Scientist: The target is a DUF4258 domain-containing protein from Chloroflexota: MTWEEIKLQVSNEAKQLLEERHILEDEVRQVIHHAETEGEKLYLPDENRYLAKLGIGKATFYVEYSIEDGNYIVRSAYAHKAEIKG

The starting nanobody, numbered sequentially along its chain, is: QVQLVESGGGLVQAGGSLRLSCAASESILSLGFVGWFRQAPGPEREFVATIRISDGRKYYRNSVKGRFTISRDNAKNTVYLQMNNMKPEDTAVYYCAAQYSDEVMWDDTVDYWGQGTQVTVSS

The predicted pose of the binder on its target:
Amino acid sequence: MTWEEIKLQVSNEAKQLLEERHILEDEVRQVIHHAETEGEKLYLPDENRYLAKLGIGKATFYVEYSIEDGNYIVRSAYAHKAEIKG
Amino acid sequence: QVQLVESGGGLVQAGGSLRLSCAASESILSLGFVGWFRQAPGPEREFVATIRISDGRKYYRNSVKGRFTISRDNAKNTVYLQMNNMKPEDTAVYYCAAQYSDEVMWDDTVDYWGQGTQVTVSS
């Protein structure tokens, strides 16, 4: 499974948040794909969500998501532009 | 500077429970996150659990969900890790960790480490 095959569900509210924060849905797919492939994710029990991160270019992207019926529900996303780490 | 002192480690049988405490030398209200890492022989320190001080939001390594619970007592400047249904794989030195940033705690965001406490789970 490639990252392009990740099936996102993005509400109107989540689409607005992604646009305001300049985050592409393809970046969200890449973060989720990395988390699910490598197992590098945290669990948030009170919200029943996962949190994952991935460095893409000069930023680290963070995605909070849940999984329902093979779809990935985008709950939140944010990015931190930081100095490139070696 | 914040000093962190862990306590509560020791030997426990598989299936048993331990509670770790991390006492901070200053108010934890100035911190973004306080949490726990562990290090078994060989691998690097691995994240276990963290709590955001501002709102109490909790994050766990997926392998400990349902078994470990992080909590805090702001008045005592103390964070706890309740470890239930322990397995031999949980054997490690457990480190308290703290950071000022409200960015989610990962190994590269930690500002202060405790000295560590040994936890051993016998089969």

Colleague: All the structures and binding changes we discuss are computed predictions, not measurements.

Scientist: Compare the Arg57Pro variant with the starting nanobody, our template: which is predicted to bind more tightly?

Colleague: The template. Its Arg57, in CDR2, rests against the target's Leu44 and forms salt bridges with Glu47 and Glu64, despite the target's positive Arg49 nearby. Proline has no charge and constrains the backbone, either of which could explain why the variant has no reliable placement on the target.

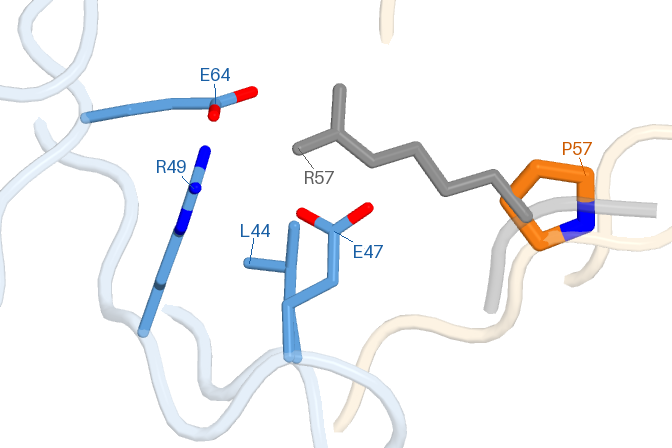
Arg57Pro near the target's Leu44, Glu47, Arg49 and Glu64, with the old side chain gray, the new one orange and target residues blue. Dashes in these pictures mark polar contacts in a single prediction; the text counts only contacts that most of the models share.

Scientist: True or false: Lys58Arg + Tyr59Asn would outperform the template.

Colleague: False, it is predicted to underperform. In the template's CDR2, Lys58 pairs with the target's Asp46, and Tyr59 lies on the target's Leu42, Leu44 and Leu51. The variant's binding mode is uncertain. Arginine keeps the charge, so I suspect the small, polar asparagine facing those leucines, but the substitutions aren't separated.

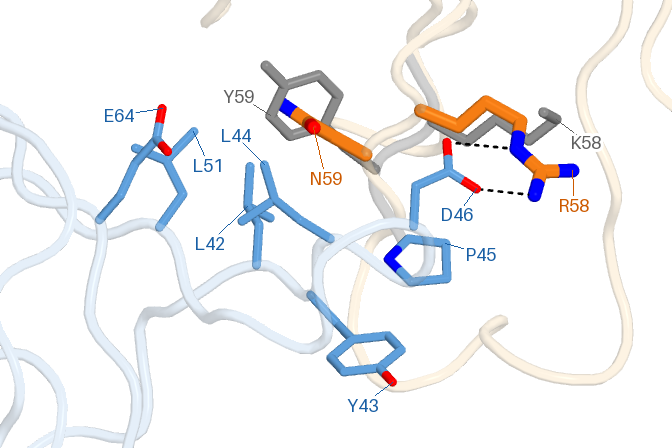
Lys58Arg + Tyr59Asn near the target's Leu42, Leu44, Asp46 and Leu51.

Scientist: Does Lys58Asn + Tyr59Leu + Glu103Tyr give better affinity?

Colleague: No, poorer predicted affinity. It removes the charge facing the target's Asp46, takes the ring off the leucine patch, and replaces CDR3's Glu103, which touches the target's His80. With no dependable arrangement of the complex, I can't apportion the loss.

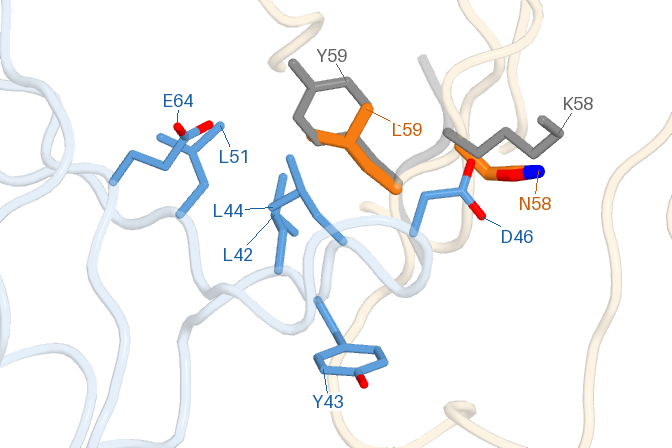
Lys58Asn + Tyr59Leu near the target's Leu42, Leu44, Asp46 and Leu51.

Scientist: Would Tyr59His + Val104Phe leave the nanobody binding any differently?

Colleague: Yes, it is expected to bind more weakly. The binder's Tyr59 and CDR3's Val104 both meet the target's Leu51. Histidine is more polar than tyrosine, and phenylalanine much bulkier than valine. Either might disturb that shared packing, though the modelled complex is too uncertain to show it.

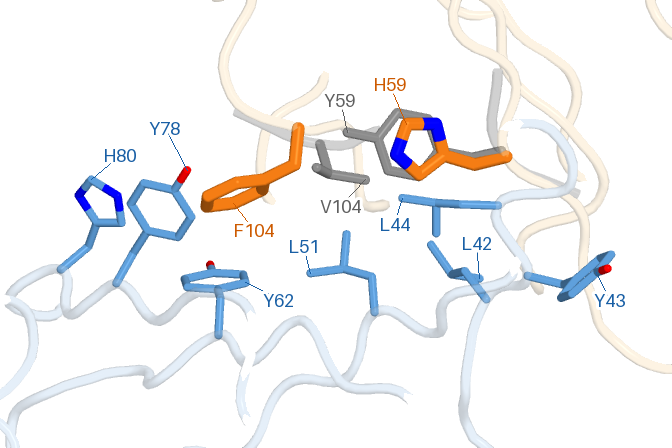
Tyr59His + Val104Phe near the target's Leu42, Leu44, Leu51 and Tyr62.

Scientist: Does Val34Ile + Asp107Glu enhance binding?

Colleague: Yes, in the prediction, so this variant becomes the template. Neither position 34 in CDR1 nor 107 in CDR3 touches the target consistently, before or after. Elsewhere, the binder's Asn62 gains contact with the target's Lys41, and the binder's Trp106 with the target's Tyr62. The slightly larger side chains may adjust how the loops sit, but any effect looks indirect, and neither substitution can take the credit alone.

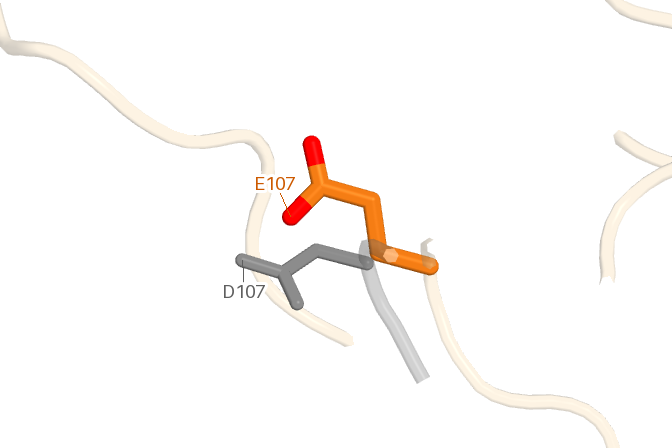
Asp107Glu, with no target residue close enough to be drawn.

Scientist: Which binds more tightly, the Trp106Glu variant or the new template?

Colleague: The variant is predicted to, and it takes over as template. Trp106, in CDR3, spreads across the target's Leu42, Leu51, Lys53 and Tyr62. Glutamate gives up that packing and forms a salt bridge with Lys53. I infer that matching the lysine's charge is worth more here than covering it with a large ring.

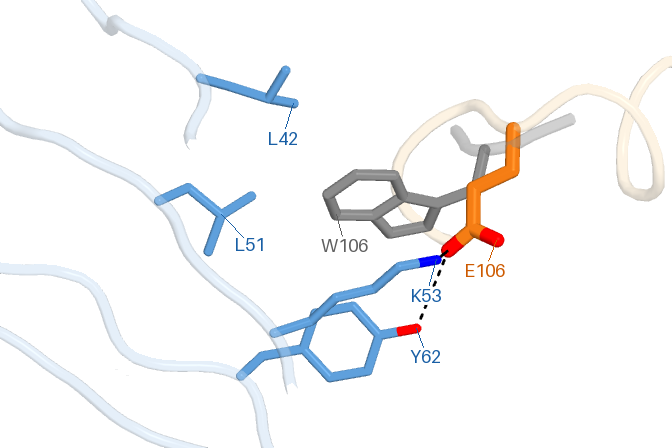
Trp106Glu near the target's Leu42, Leu51, Lys53 and Tyr62.

Scientist: True or false: Arg57Gly + Val104Ile would outperform the template.

Colleague: False, predicted binding falls sharply. Glycine loses the salt bridges to the target's Glu47 and Glu64 and keeps no stable contact, while the binder's Lys58 loses its pairing with the target's Asp46. Ile104 extends from the target's Leu51 to Leu42 and Tyr62, but that extra packing apparently can't offset a loosened CDR2.

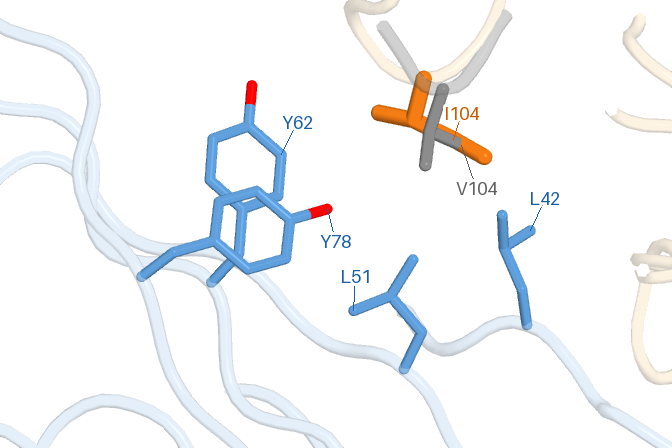
Val104Ile near the target's Leu42, Leu51, Tyr62 and Tyr78.

Scientist: Does Arg57Gln + Lys58Leu + Glu106Asp give better affinity?

Colleague: No, predicted affinity is about equal, and the template stays. Gln57 trades arginine's salt bridges for packing on the target's Leu44 and hydrogen bonds to Asp46 and Arg49, and it avoids a like charge beside Arg49. Leu58 loses the bridge to the target's Asp46 but still rests on Pro45. Asp106 keeps the bridge to the target's Lys53, and the binder's Tyr60 gains packing on the target's Tyr43. So CDR2's salt bridges seem replaceable when other contacts compensate.

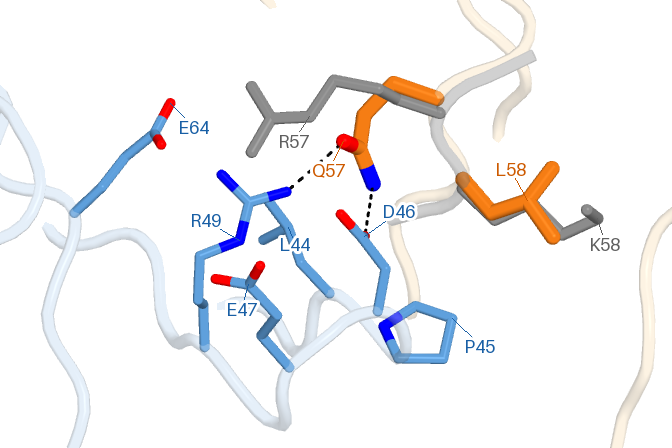
Arg57Gln + Lys58Leu near the target's Leu44, Pro45, Asp46, Glu47, Arg49 and Glu64.

Scientist: Would Arg57Ser + Tyr59Phe + Val104Ile change binding?

Colleague: Yes, it is modelled as far weaker, with no convincing fit to the target. Phenylalanine keeps the ring that covers the target's leucines, and isoleucine is a modest enlargement. Serine lacks the reach and charge to pair with the target's Glu47 and Glu64, which makes it my main suspect, though the others may contribute.

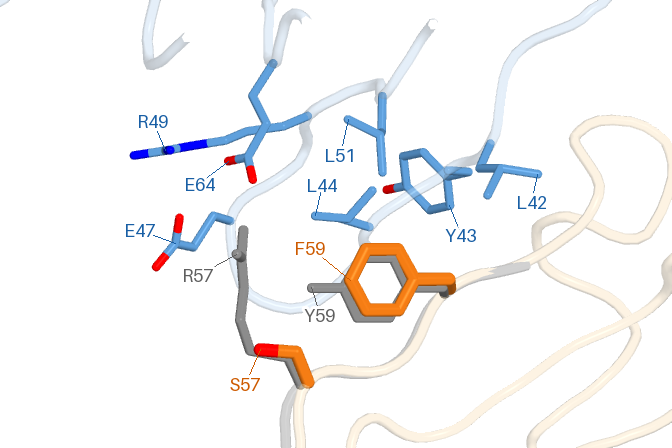
Arg57Ser + Tyr59Phe near the target's Leu42, Leu44, Glu47, Leu51 and Glu64.

Scientist: Does Arg57Asn + Glu103Leu enhance binding?

Colleague: No, it greatly reduces predicted binding and leaves the nanobody's placement unclear. The template's Glu103 only grazes the target's His80, so Arg57 has more to lose. Asparagine is shorter than glutamine and may not reach the partners that made up for the missing salt bridges.

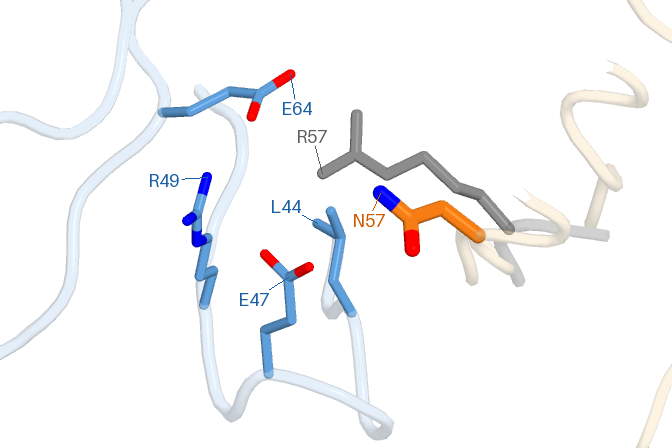
Arg57Asn near the target's Leu44, Glu47, Arg49 and Glu64.

Scientist: Compare Glu106Tyr with the template: which binds more tightly?

Colleague: The template, by a wide predicted margin. Tyrosine lies against the target's Lys53 but can't form the salt bridge. The binder's Glu103 gains a hydrogen bond to the target's Tyr62, while the binder's Lys58 loses its bridge to Asp46. As with tryptophan, a ring seems a poorer partner for Lys53 than an acid.

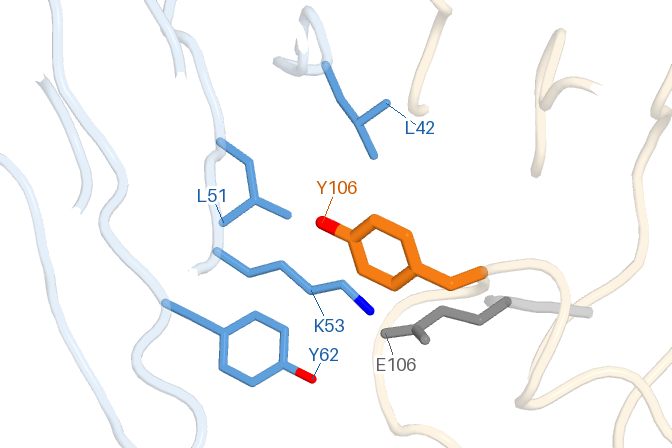
Glu106Tyr near the target's Leu42, Leu51, Lys53 and Tyr62.

Scientist: True or false: Glu103Lys + Val104Leu would outperform the template.

Colleague: False, they are predicted to roughly tie, so we keep the template. Lys103 brushes the target's His80 as lightly as glutamate does, suggesting that charge matters little there. Leu104 adds the target's Leu42 and Tyr62 to the Leu51 contact, yet the pair brings no net gain.

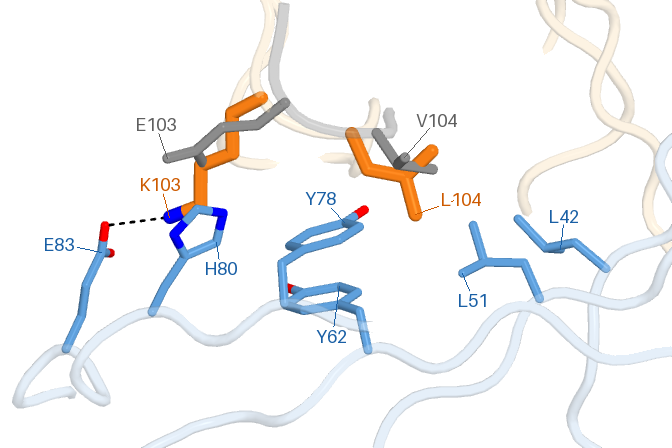
Glu103Lys + Val104Leu near the target's Leu42, Leu51, Tyr62 and His80.

Scientist: Does Leu29Phe + Ile34Val + Glu106Tyr give better affinity?

Colleague: No, much poorer predicted affinity. Both CDR1 positions stay without lasting target contacts. Tyr106 again swaps the salt bridge with the target's Lys53 for packing. The binder's Arg57 gains packing on the target's Leu44 and Glu47, and the binder's Glu103 hydrogen bonds to the target's Tyr62, without rescuing it. Glu106Tyr alone causes a large drop, so it is probably enough to explain this one.

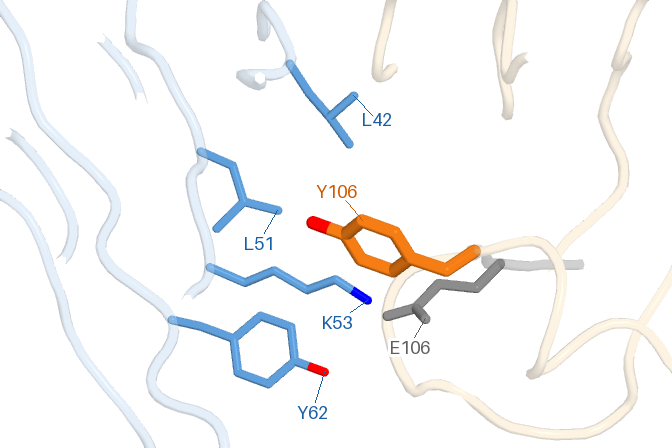
Glu106Tyr near the target's Leu42, Leu51, Lys53 and Tyr62.

Scientist: Would Lys58Trp make any difference to binding?

Colleague: Yes, binding is expected to be much weaker, and no well-defined complex emerges. The template's Lys58 rests on the target's Pro45 and pairs with Asp46. The variant with leucine here loses that charge and still ties, so tryptophan's bulk beside this target loop is the likelier problem.

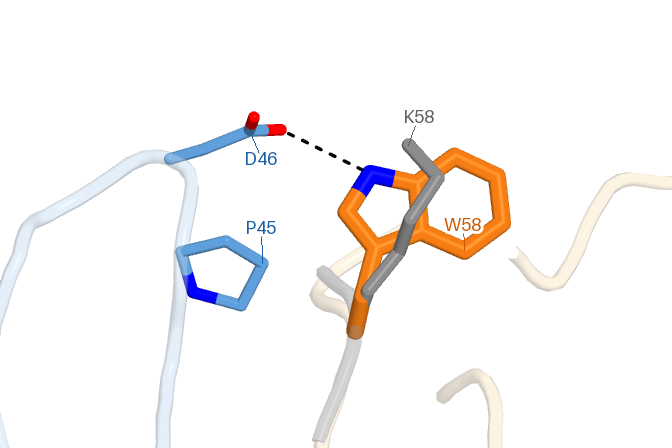
Lys58Trp near the target's Pro45 and Asp46.

Scientist: Does Arg57Pro + Tyr59Trp enhance binding?

Colleague: No, it strongly reduces predicted binding, with no trustworthy geometry to inspect. Proline, already unfavorable alone, removes the charge facing the target's Glu47 and Glu64. That obscures whether tryptophan could replace Tyr59 on the target's leucines.

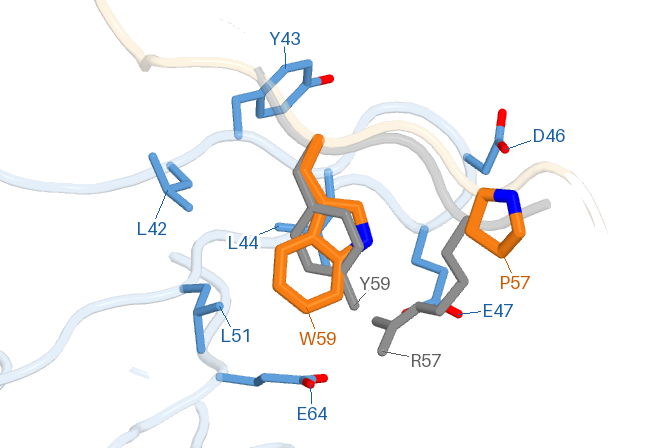
Arg57Pro + Tyr59Trp near the target's Leu42, Leu44, Glu47, Leu51 and Glu64.

Scientist: Which binds more tightly, Leu29Ser + Asp55Asn + Glu103Leu or the template?

Colleague: The variant, by prediction, and it becomes the template. Position 29 in CDR1 and position 55 in CDR2 have no persistent target contact either way. Leu103 packs against the target's His80, which glutamate only skims. A nonpolar side chain on that ring is a plausible source of the gain, although the other substitutions could act indirectly. The result also points to Arg57Asn as the trouble in the earlier pairing with Glu103Leu.

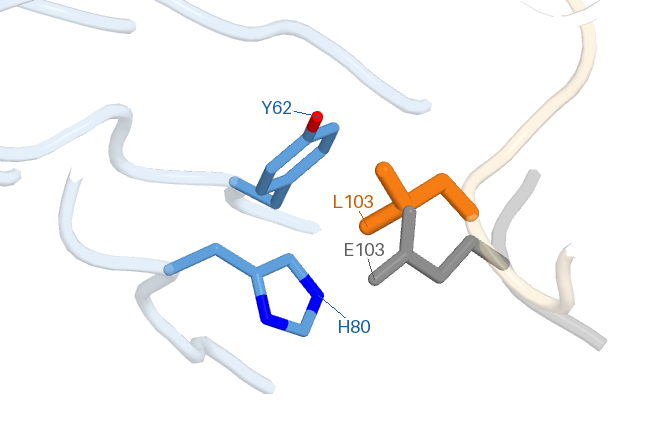
Glu103Leu near the target's Tyr62 and His80.

Scientist: True or false: Tyr59Ile + Glu106Asp would outperform the template.

Colleague: False, it is predicted to fall far short. Ile59 still touches the target's Leu42, Leu44 and Leu51. Asp106 keeps the bridge to the target's Lys53, also packs against it, and hydrogen bonds to Tyr62. The binder's Arg57 gains packing on the target's Leu44 and Glu47, while the binder's Val104 shifts from the target's Leu51 to Tyr62. The contacts don't readily explain so large a loss. Since aspartate appears in an earlier tie, I suspect isoleucine fits less well than the flat ring.

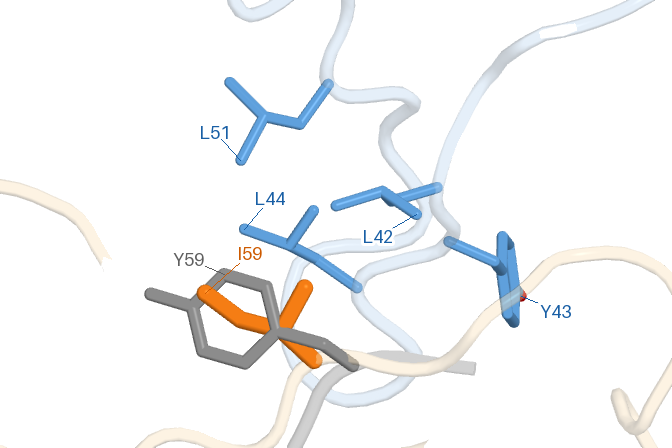
Tyr59Ile near the target's Leu42, Tyr43, Leu44 and Leu51.

Scientist: Does Tyr59Lys give better affinity?

Colleague: No, far poorer predicted affinity. Lysine keeps contact with the target's Leu44 and Leu51 but loses Leu42, and brings a charge to a nonpolar patch. The binder's Val104 again leaves the target's Leu51, now for Tyr62 and Tyr78, and the binder's Asn62 gains a backbone hydrogen bond with the target's Lys41. Tyr59 may both cover the leucines and help seat CDR3 beside them.

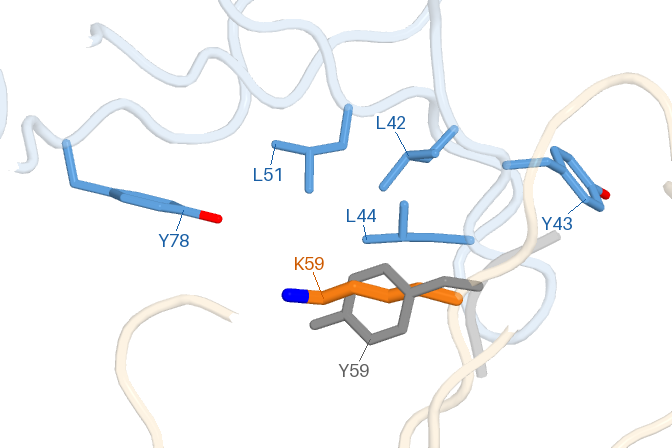
Tyr59Lys near the target's Leu42, Leu44, Leu51 and Tyr78.

Scientist: Which design is best overall?

Colleague: The one carrying Leu29Ser + Val34Ile + Asp55Asn + Glu103Leu + Trp106Glu + Asp107Glu. It is predicted to bind far better than the start, with a confidently modelled interface: QVQLVESGGGLVQAGGSLRLSCAASESISSLGFIGWFRQAPGPEREFVATIRISNGRKYYRNSVKGRFTISRDNAKNTVYLQMNNMKPEDTAVYYCAAQYSDLVMEEDTVDYWGQGTQVTVSS

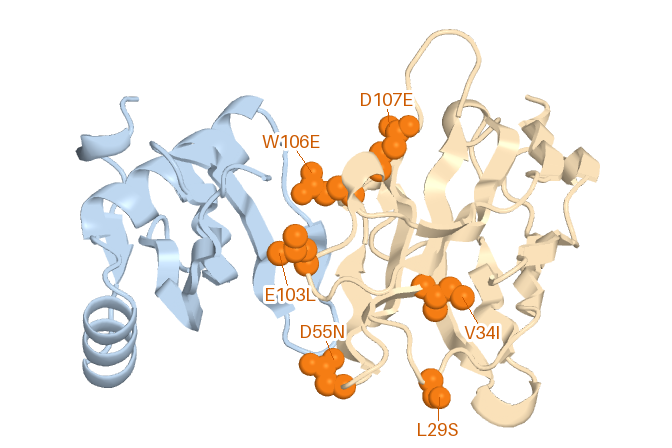
The whole final complex, with the target pale blue, the binder pale orange and side chains that differ from the start as orange spheres.

Scientist: So what does this target want from a binder?

Colleague: The predictions favor nonpolar cover for the target's strand residues Leu42, Leu44 and Leu51, with charge partners around it. The binder's Tyr59 spans all three, and every variant replacing it fares worse, though only lysine is tried alone. The binder's Val104 supports it on Leu51, with no demonstrated gain from enlargement. The framework contributes too: Phe47 meets the target's Leu42, Tyr60 makes a backbone hydrogen bond with the target's Tyr43 and rests on Pro45, and Lys65 packs on the target's Tyr43 and hydrogen bonds to Tyr50.

On the binder, the predictions favor an acid at 106 for the target's Lys53, and a long polar side chain at 57, either arginine for the target's Glu47 and Glu64 or, in one combination, glutamine. Leucine at 103 appears to suit the target's His80. Lys58's salt bridge seems optional and is absent from the final complex. They argue against proline or short side chains at 57, tryptophan at 58, losing tyrosine at 59 and aromatic rings at 106, and they give little reason to add contacts for their own sake.